# Side-chain swaps in a nanobody against TerB

The target was the tellurite resistance protein TerB from Enhygromyxa salina: MAERDRILASLRVWVATAWADGTIADPERAALRRLIGYAQISEAEKAEAQTWLDSPINLEVGDLHELSLVRRQFIYRVAAALTRVDDNVDSAERALLDKLRAALDVDPGEAAEPDPE

The starting binder was this nanobody: QVQLVESGGGLVQAEGSLRLSCLVSGDLFGLYELGWYRQAPGKQREFVARIIAGRYIQYADSVRGRFTISKDNSKKTLYLQMGSLQPEDTAVYYCRLYNFDDYWGQGTQVTVSS

Modelled complex:
Amino acid sequence: MAERDRILASLRVWVATAWADGTIADPERAALRRLIGYAQISEAEKAEAQTWLDSPINLEVGDLHELSLVRRQFIYRVAAALTRVDDNVDSAERALLDKLRAALDVDPGEAAEPDPE
Amino acid sequence: QVQLVESGGGLVQAEGSLRLSCLVSGDLFGLYELGWYRQAPGKQREFVARIIAGRYIQYADSVRGRFTISKDNSKKTLYLQMGSLQPEDTAVYYCRLYNFDDYWGQGTQVTVSS
């Protein structure tokens, strides 16, 4: 999987997660615009990703389940963080996070980290 | 290229405090994940604290309430304020930036004497 395709797919997962209850709160939307703006993808891909903020999109994990554990855990952690913006995690958000965790095959806990050097 | 430089480590007595700093060079400061990890002799590296997507903070249970992570975007610096230090906090502390690529600093030693 090309690096740009991985980044774009991860952004799509985060946006879909943010839509879990049918709305994206303003602080969450601002965070997503920043994540898209800093991504190392083409300007056309950034423009496409920004349109995902205009209406709900479905969660699609695709080939992201094939990534390393560290990368899959990172994707999940950002998704989980986005759903906690207002402290009130409803049942739809919880169900979507559970579906994402299962699709990425990650534990909710800490993974072993590589040694430095 | 991105470089992470930790500072502020040292020797401190139990119940003491230290503040660690991590200067991030390059344009990637604060984008996805910035954090602190530590490794004691003979142990695996463990998570301490992180800031996700520039705003969401998590702590390991062992440090919650004693350590505070923060950042200063204008100085491109990540901080870890460590209070109520105990001998079991003795470790090399590492700054980490994750932006689909994994960047680590070289570490700074914290030693807490009883």

The site was a mostly helical surface of TerB, where greasy residues lay beside charged ones. In the starting model, the nanobody's Y32 and F100 both met target W14 and F74, its I52 rested against target R77, V78 and A81, and its E33 formed a salt bridge with that same arginine. Numbering runs sequentially along each chain, without an antibody scheme.

Every structure and every change in binding here was predicted, not measured. Each mutant was built on, and compared with, the best design up to that point, called the baseline.

## Q58R

Q58R, in the nanobody's CDR2, was predicted to be neutral. The glutamine had only grazed target R77, while the longer arginine reached target E113 and P114. A positive charge seemed a reasonable neighbor for a glutamate, but the new contacts brought no clear gain, and the baseline stayed.

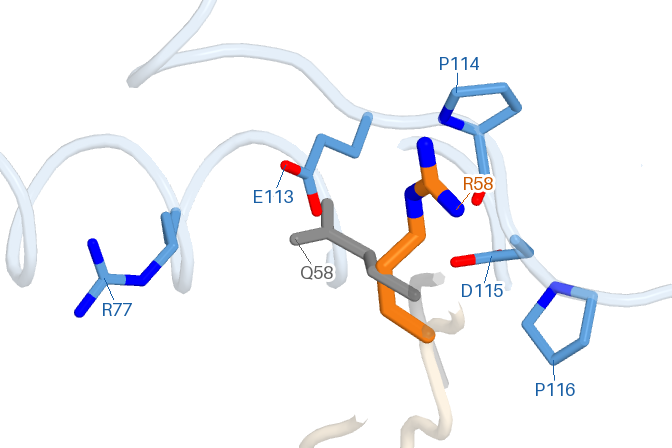
Q58R near target R77, E113 and P114, with the old side chain gray, the new one orange and target residues blue. These views use one predicted model apiece and draw its polar contacts as dashes; the discussion ignores those that don't recur across predictions.

## Y32R/E33L

With Y32R/E33L in CDR1, computed binding went down sharply, and no reliable pose emerged. The tyrosine had nestled against target W14, L35 and F74 and hydrogen-bonded to the L35 backbone, while the glutamate had paired with target R77. Putting charge into a greasy patch and removing a salt bridge could each have hurt.

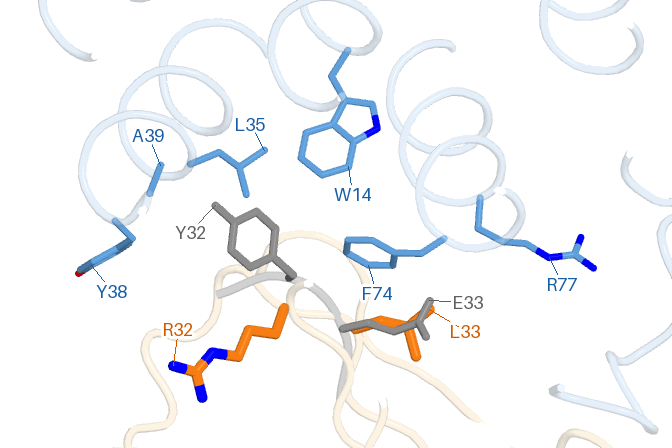
Y32R/E33L with target W14, L35, F74 and R77.

## R96K

R96K, in CDR3, came out behind in the prediction. The arginine had sat near target R77, like charge beside like. Lysine kept the charge but held no lasting contact, and the pose moved. The contacts did not explain the loss.

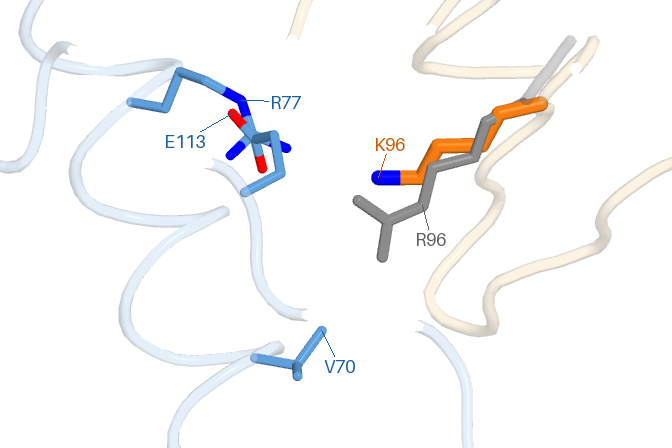
R96K near target V70, R77 and E113.

## Y32M

Y32M was predicted to weaken binding. Methionine still touched target W14, L35 and F74, but the backbone hydrogen bond disappeared and the nanobody shifted. A flexible, greasy chain apparently could not stand in for a rigid ring tipped with a hydroxyl.

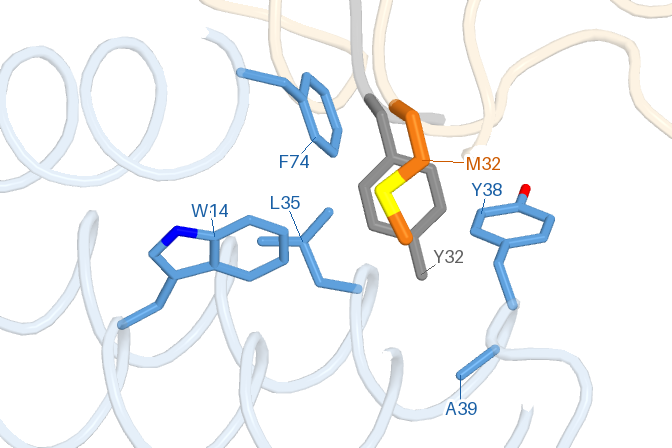
Y32M among target W14, L35 and F74.

## R50Q/F100Q

R50Q/F100Q was computed to be highly unfavorable, leaving the binder's placement uncertain. In CDR2, R50 had lain against target R77; in CDR3, F100 had covered target I7, S10, W14 and F74. A polar amide was probably a poor substitute for that ring, though either swap could have contributed.

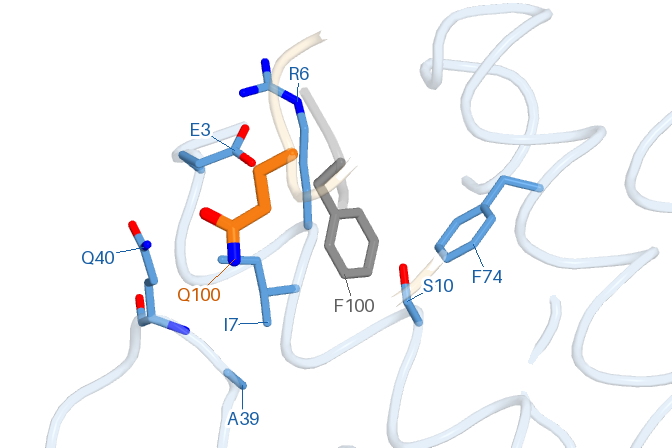
F100Q near target I7, S10 and F74.

## R50K/A53S/D102E

R50K/A53S/D102E came out far behind in the prediction, again without a dependable pose. The nanobody's R50 had touched target R77, its A53 had touched target L35, and its D102 had no stable partner. All three swaps looked conservative, yet lysine lacks arginine's flat end and serine adds polarity. The cost could not be assigned to any one of them.

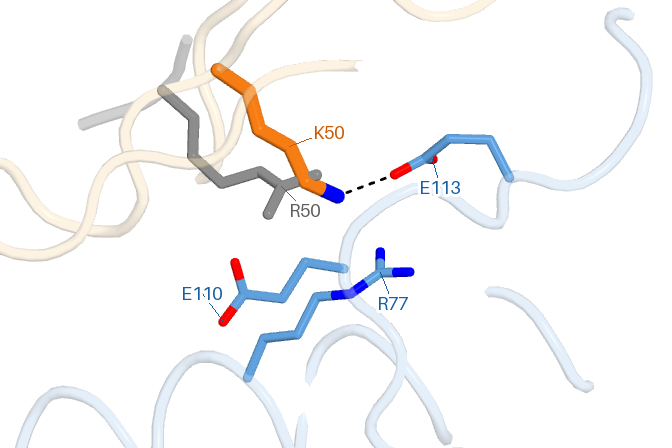
R50K near target R77, E110 and E113.

## N99S

N99S, in CDR3, was predicted to strengthen binding and became the baseline. The asparagine had made no lasting contact, and serine only brushed target F74. However, the pose adjusted, bringing binder D27 onto target Y38 and taking binder R96 away from target R77. The smaller residue may have helped indirectly, by letting the loop settle.

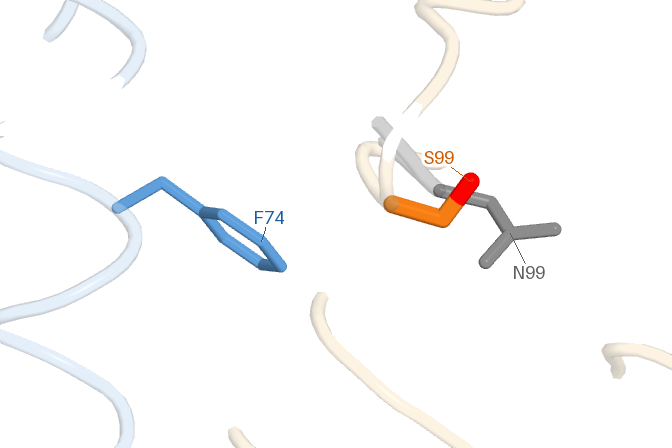
N99S beside target F74.

## I52T

I52T was predicted to be strongly deleterious, and no trustworthy pose was found. This CDR2 isoleucine had fitted against target R77, V78 and A81. Threonine is also branched, but shorter and polar, which suggested that the spot needed hydrophobic bulk.

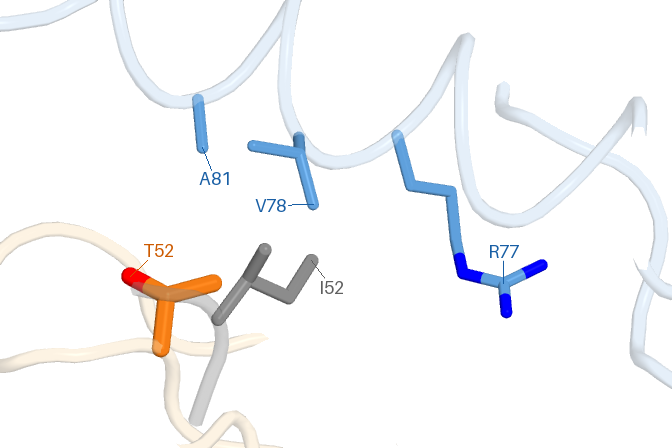
I52T laid onto the baseline's pose, with target R77, V78 and A81.

## Y32L/F100Y

For Y32L/F100Y, computed binding went down steeply. In a shifted pose, leucine lost the tyrosine's hold on target W14, L35 and F74. The new Y100 kept target I7 and W14, reached A39 and hydrogen-bonded through its backbone to R71, but left S10 and F74. Binder E33 also left target F74, so uncovering that ring may have mattered.

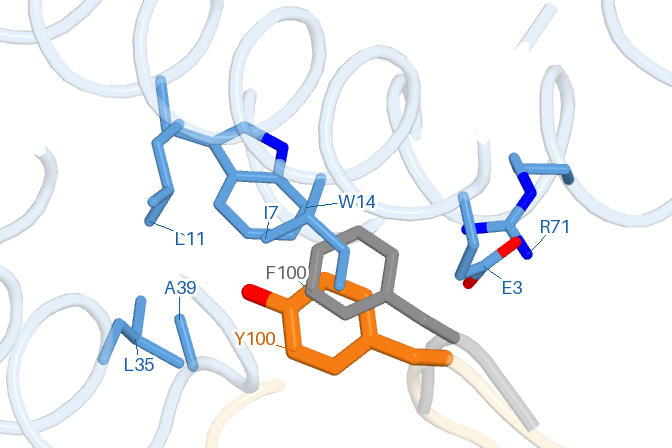
F100Y among target I7, W14, A39 and R71.

## Y32L/F100R

Y32L/F100R was predicted to weaken binding severely, and the model offered no convincing complex. The swaps removed both rings that had shared target W14 and F74. A smaller side chain and a charged one probably covered that hydrophobic surface poorly.

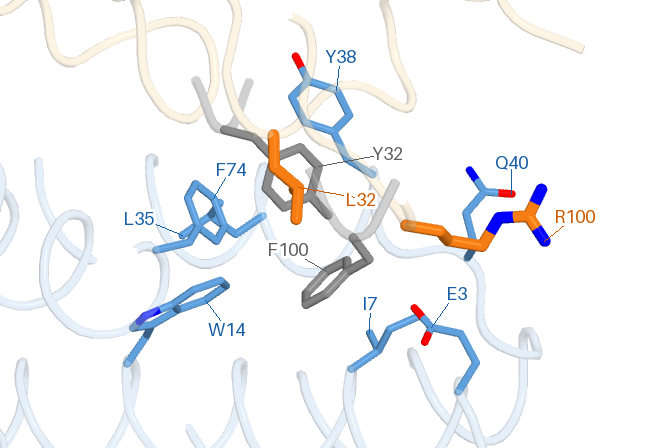
Y32L/F100R with target I7, W14, L35 and F74.

## L28I/L31V/Q58R

L28I/L31V/Q58R came out ahead in the prediction, and all three swaps were carried forward. In CDR1, position 28 gave up a faint touch on target Y38, while V31 lay against target L35 and Y38, where leucine had met R34 and Y38. The new R58 reached target E113.

As the pose shifted, binder Y32 gained hydrogen bonds to the target backbone, including at A39, and binder Y56 met target L82. Since Q58R alone had been predicted neutral, the CDR1 swaps may have improved the seating, though neither was tested separately.

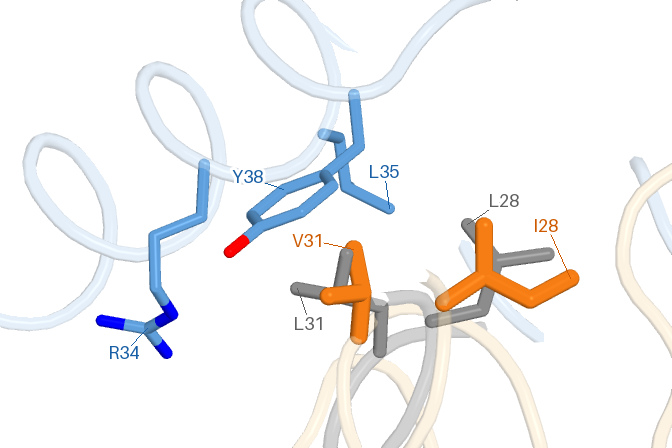
L28I/L31V beside target R34, L35 and Y38.

## Y32L

Y32L on its own was computed to be very unfavorable. Leucine still met target W14, L35 and F74, but had no hydroxyl to offer the backbone of L35 and A39. Binder V31 also lost target L35, and binder F100 lost target F74. The tyrosine thus seemed to support its neighbors too.

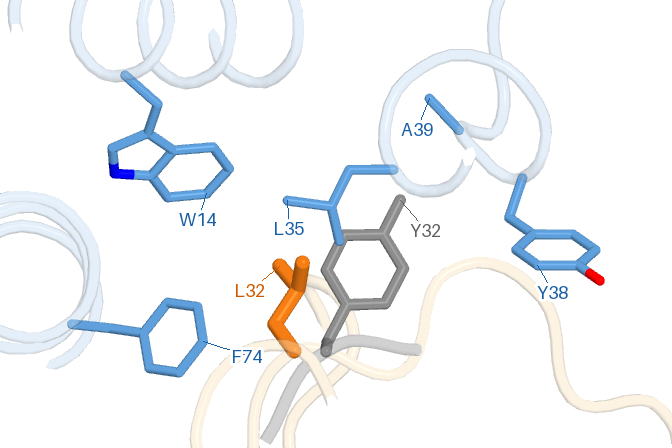
Y32L among target W14, L35, A39 and F74.

## Y59P/Y98L

Y59P/Y98L was predicted to be beneficial and became the baseline. Position 59, in CDR2, had no steady contact before or after. In CDR3, leucine met target V70 and F74, just as tyrosine had. An aliphatic chain suited those greasy partners, and proline may have stiffened CDR2, but the unchanged contacts left the gain unexplained.

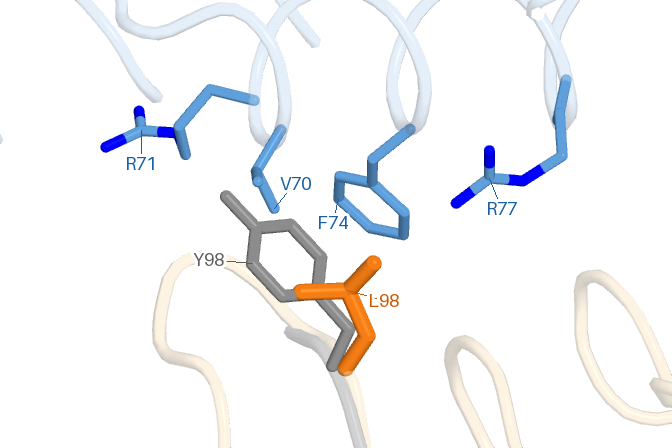
Y98L beside target V70 and F74.

## Y32W/D102E

Y32W/D102E came out far behind in the prediction. Tryptophan kept target L35 and F74 but traded W14, Y38 and the backbone hydrogen bonds for A31, V78 and L82. Binder E102 merely skimmed target V70 and R71. Binder I28 and V31 both left target Y38, suggesting that the bulkier ring had displaced CDR1.

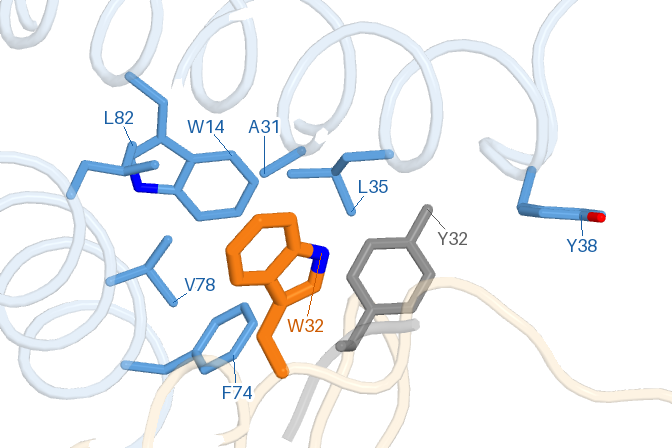
Y32W among target W14, A31, L35, F74, V78 and L82.

## Y32R/A53R

With Y32R/A53R, computed binding went down drastically, and the pose could not be determined. The nanobody's A53 had lightly touched target A31, R34, L35 and V78, probably with little room to spare. Here and in the tyrosine's hydrophobic niche, a long, charged arginine was likely hard to accommodate.

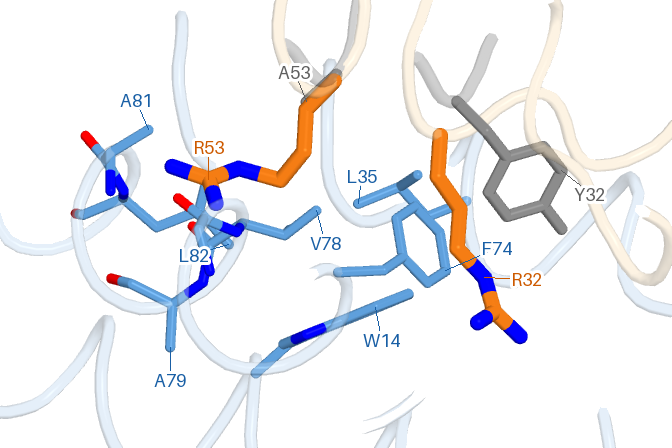
Y32R/A53R laid onto the baseline's pose, with target W14, L35, F74 and V78.

## R58Q/L98F/S99P

R58Q/L98F/S99P was predicted to be markedly deleterious. Positions 58 and 99 made only glancing contacts before and after, while F98 added target R71 to V70 and F74. Meanwhile, binder F100 lost target R71, and binder I28 and R55 lost target Y38 and P27, respectively. The larger ring or the rigid proline may have disturbed CDR3.

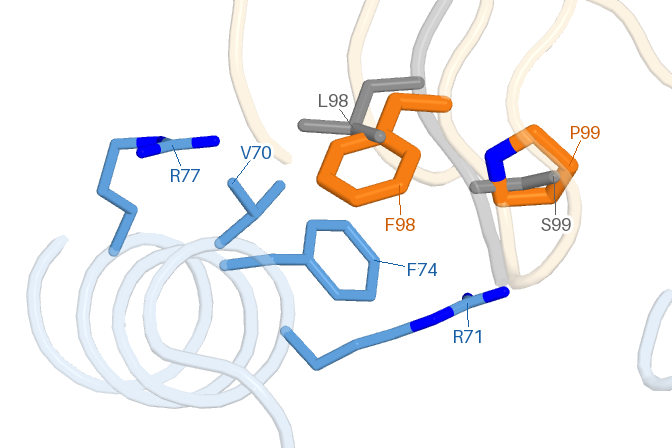
L98F/S99P near target V70, R71 and F74.

## R58Y/R96L

R58Y/R96L was predicted to weaken binding greatly. The new tyrosine only grazed target A81 and R84, and leucine traded the arginine's proximity to target R77 for a faint touch on P114. As the pose moved, binder Y32 lost target Y38 and its hydrogen bond to A39. Removing an apparent charge repulsion was evidently no guarantee of a better fit.

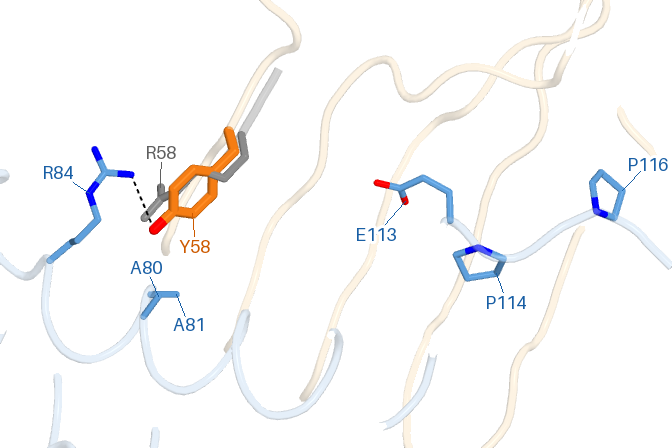
R58Y near target A81, R84 and E113.

## Y32F/Y56G

Y32F/Y56G was computed to be strongly unfavorable. Lacking the hydroxyl, F32 made no backbone hydrogen bonds and kept only target L35. In CDR2, glycine gave up Y56's hydrogen bond to target E28 and its contact with A81. Either loss could have driven the accompanying shift in pose.

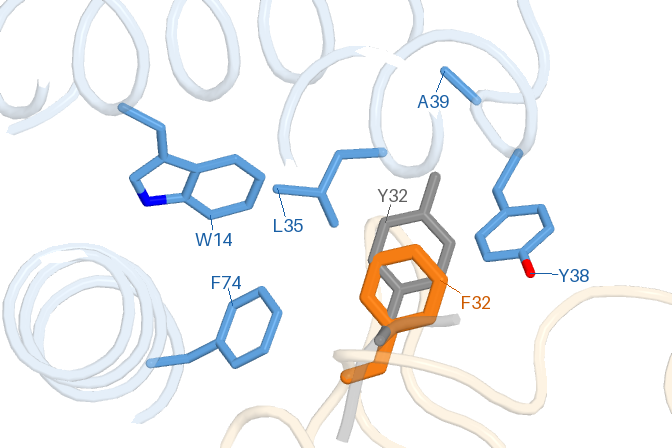
Y32F with target W14, L35, Y38, A39 and F74.

## L98A/S99I

L98A/S99I came out far behind in the prediction. Alanine kept target F74 but no longer reached V70, and isoleucine only brushed target W14 and F74. The nanobody moved, pulling its Y32 off target W14. Moving bulk from position 98 to 99 may have spoiled the loop's fit.

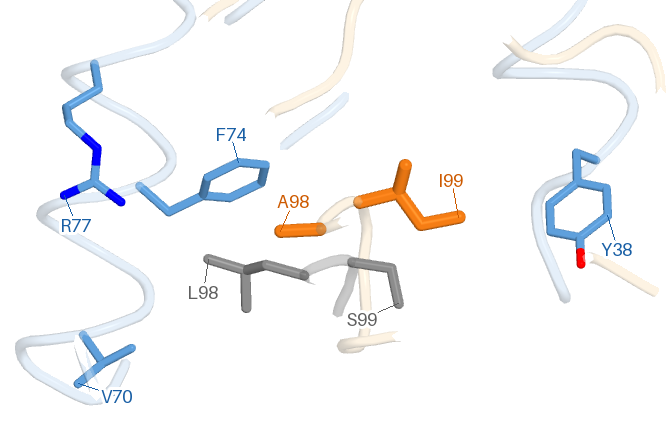
L98A/S99I near target V70 and F74.

## What TerB wants from a binder

The best design carried L28I/L31V/Q58R/Y59P/Y98L/N99S. It came out far ahead of the start in the prediction, with a confidently modelled interface.

Its sequence was: QVQLVESGGGLVQAEGSLRLSCLVSGDIFGVYELGWYRQAPGKQREFVARIIAGRYIRPADSVRGRFTISKDNSKKTLYLQMGSLQPEDTAVYYCRLLSFDDYWGQGTQVTVSS

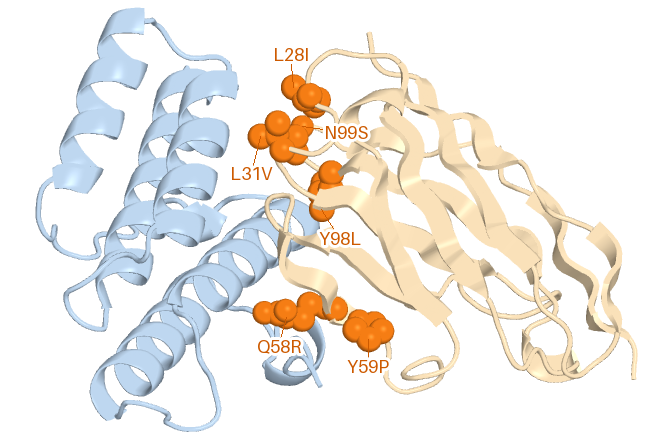
The final complex, with the target pale blue, the binder pale orange and side chains that differ from the start as orange spheres.

Above all, the predictions favored tyrosine at binder position 32, set against target W14, L35, Y38 and F74 and hydrogen-bonded to the backbone of L35 and A39. They also favored hydrophobic isoleucine at 52, against target R77, V78 and A81.

Other preferences rested on combined swaps and were less certain. Binder F100 supplied a ring for target I7, W14 and F74, and the aliphatic I28, V31 and L98 covered target Y38 and V70. Among the binder's polar residues, E33 paired with target R77, R50 with target E113, and Y56 with target E28.

The predictions further favored a small serine at binder position 99 and arginine at 96, despite the like charge nearby. They argued against replacing Y32, against polar or charged side chains on the hydrophobic patches, and against accepting new contacts at the price of those around target W14 and F74.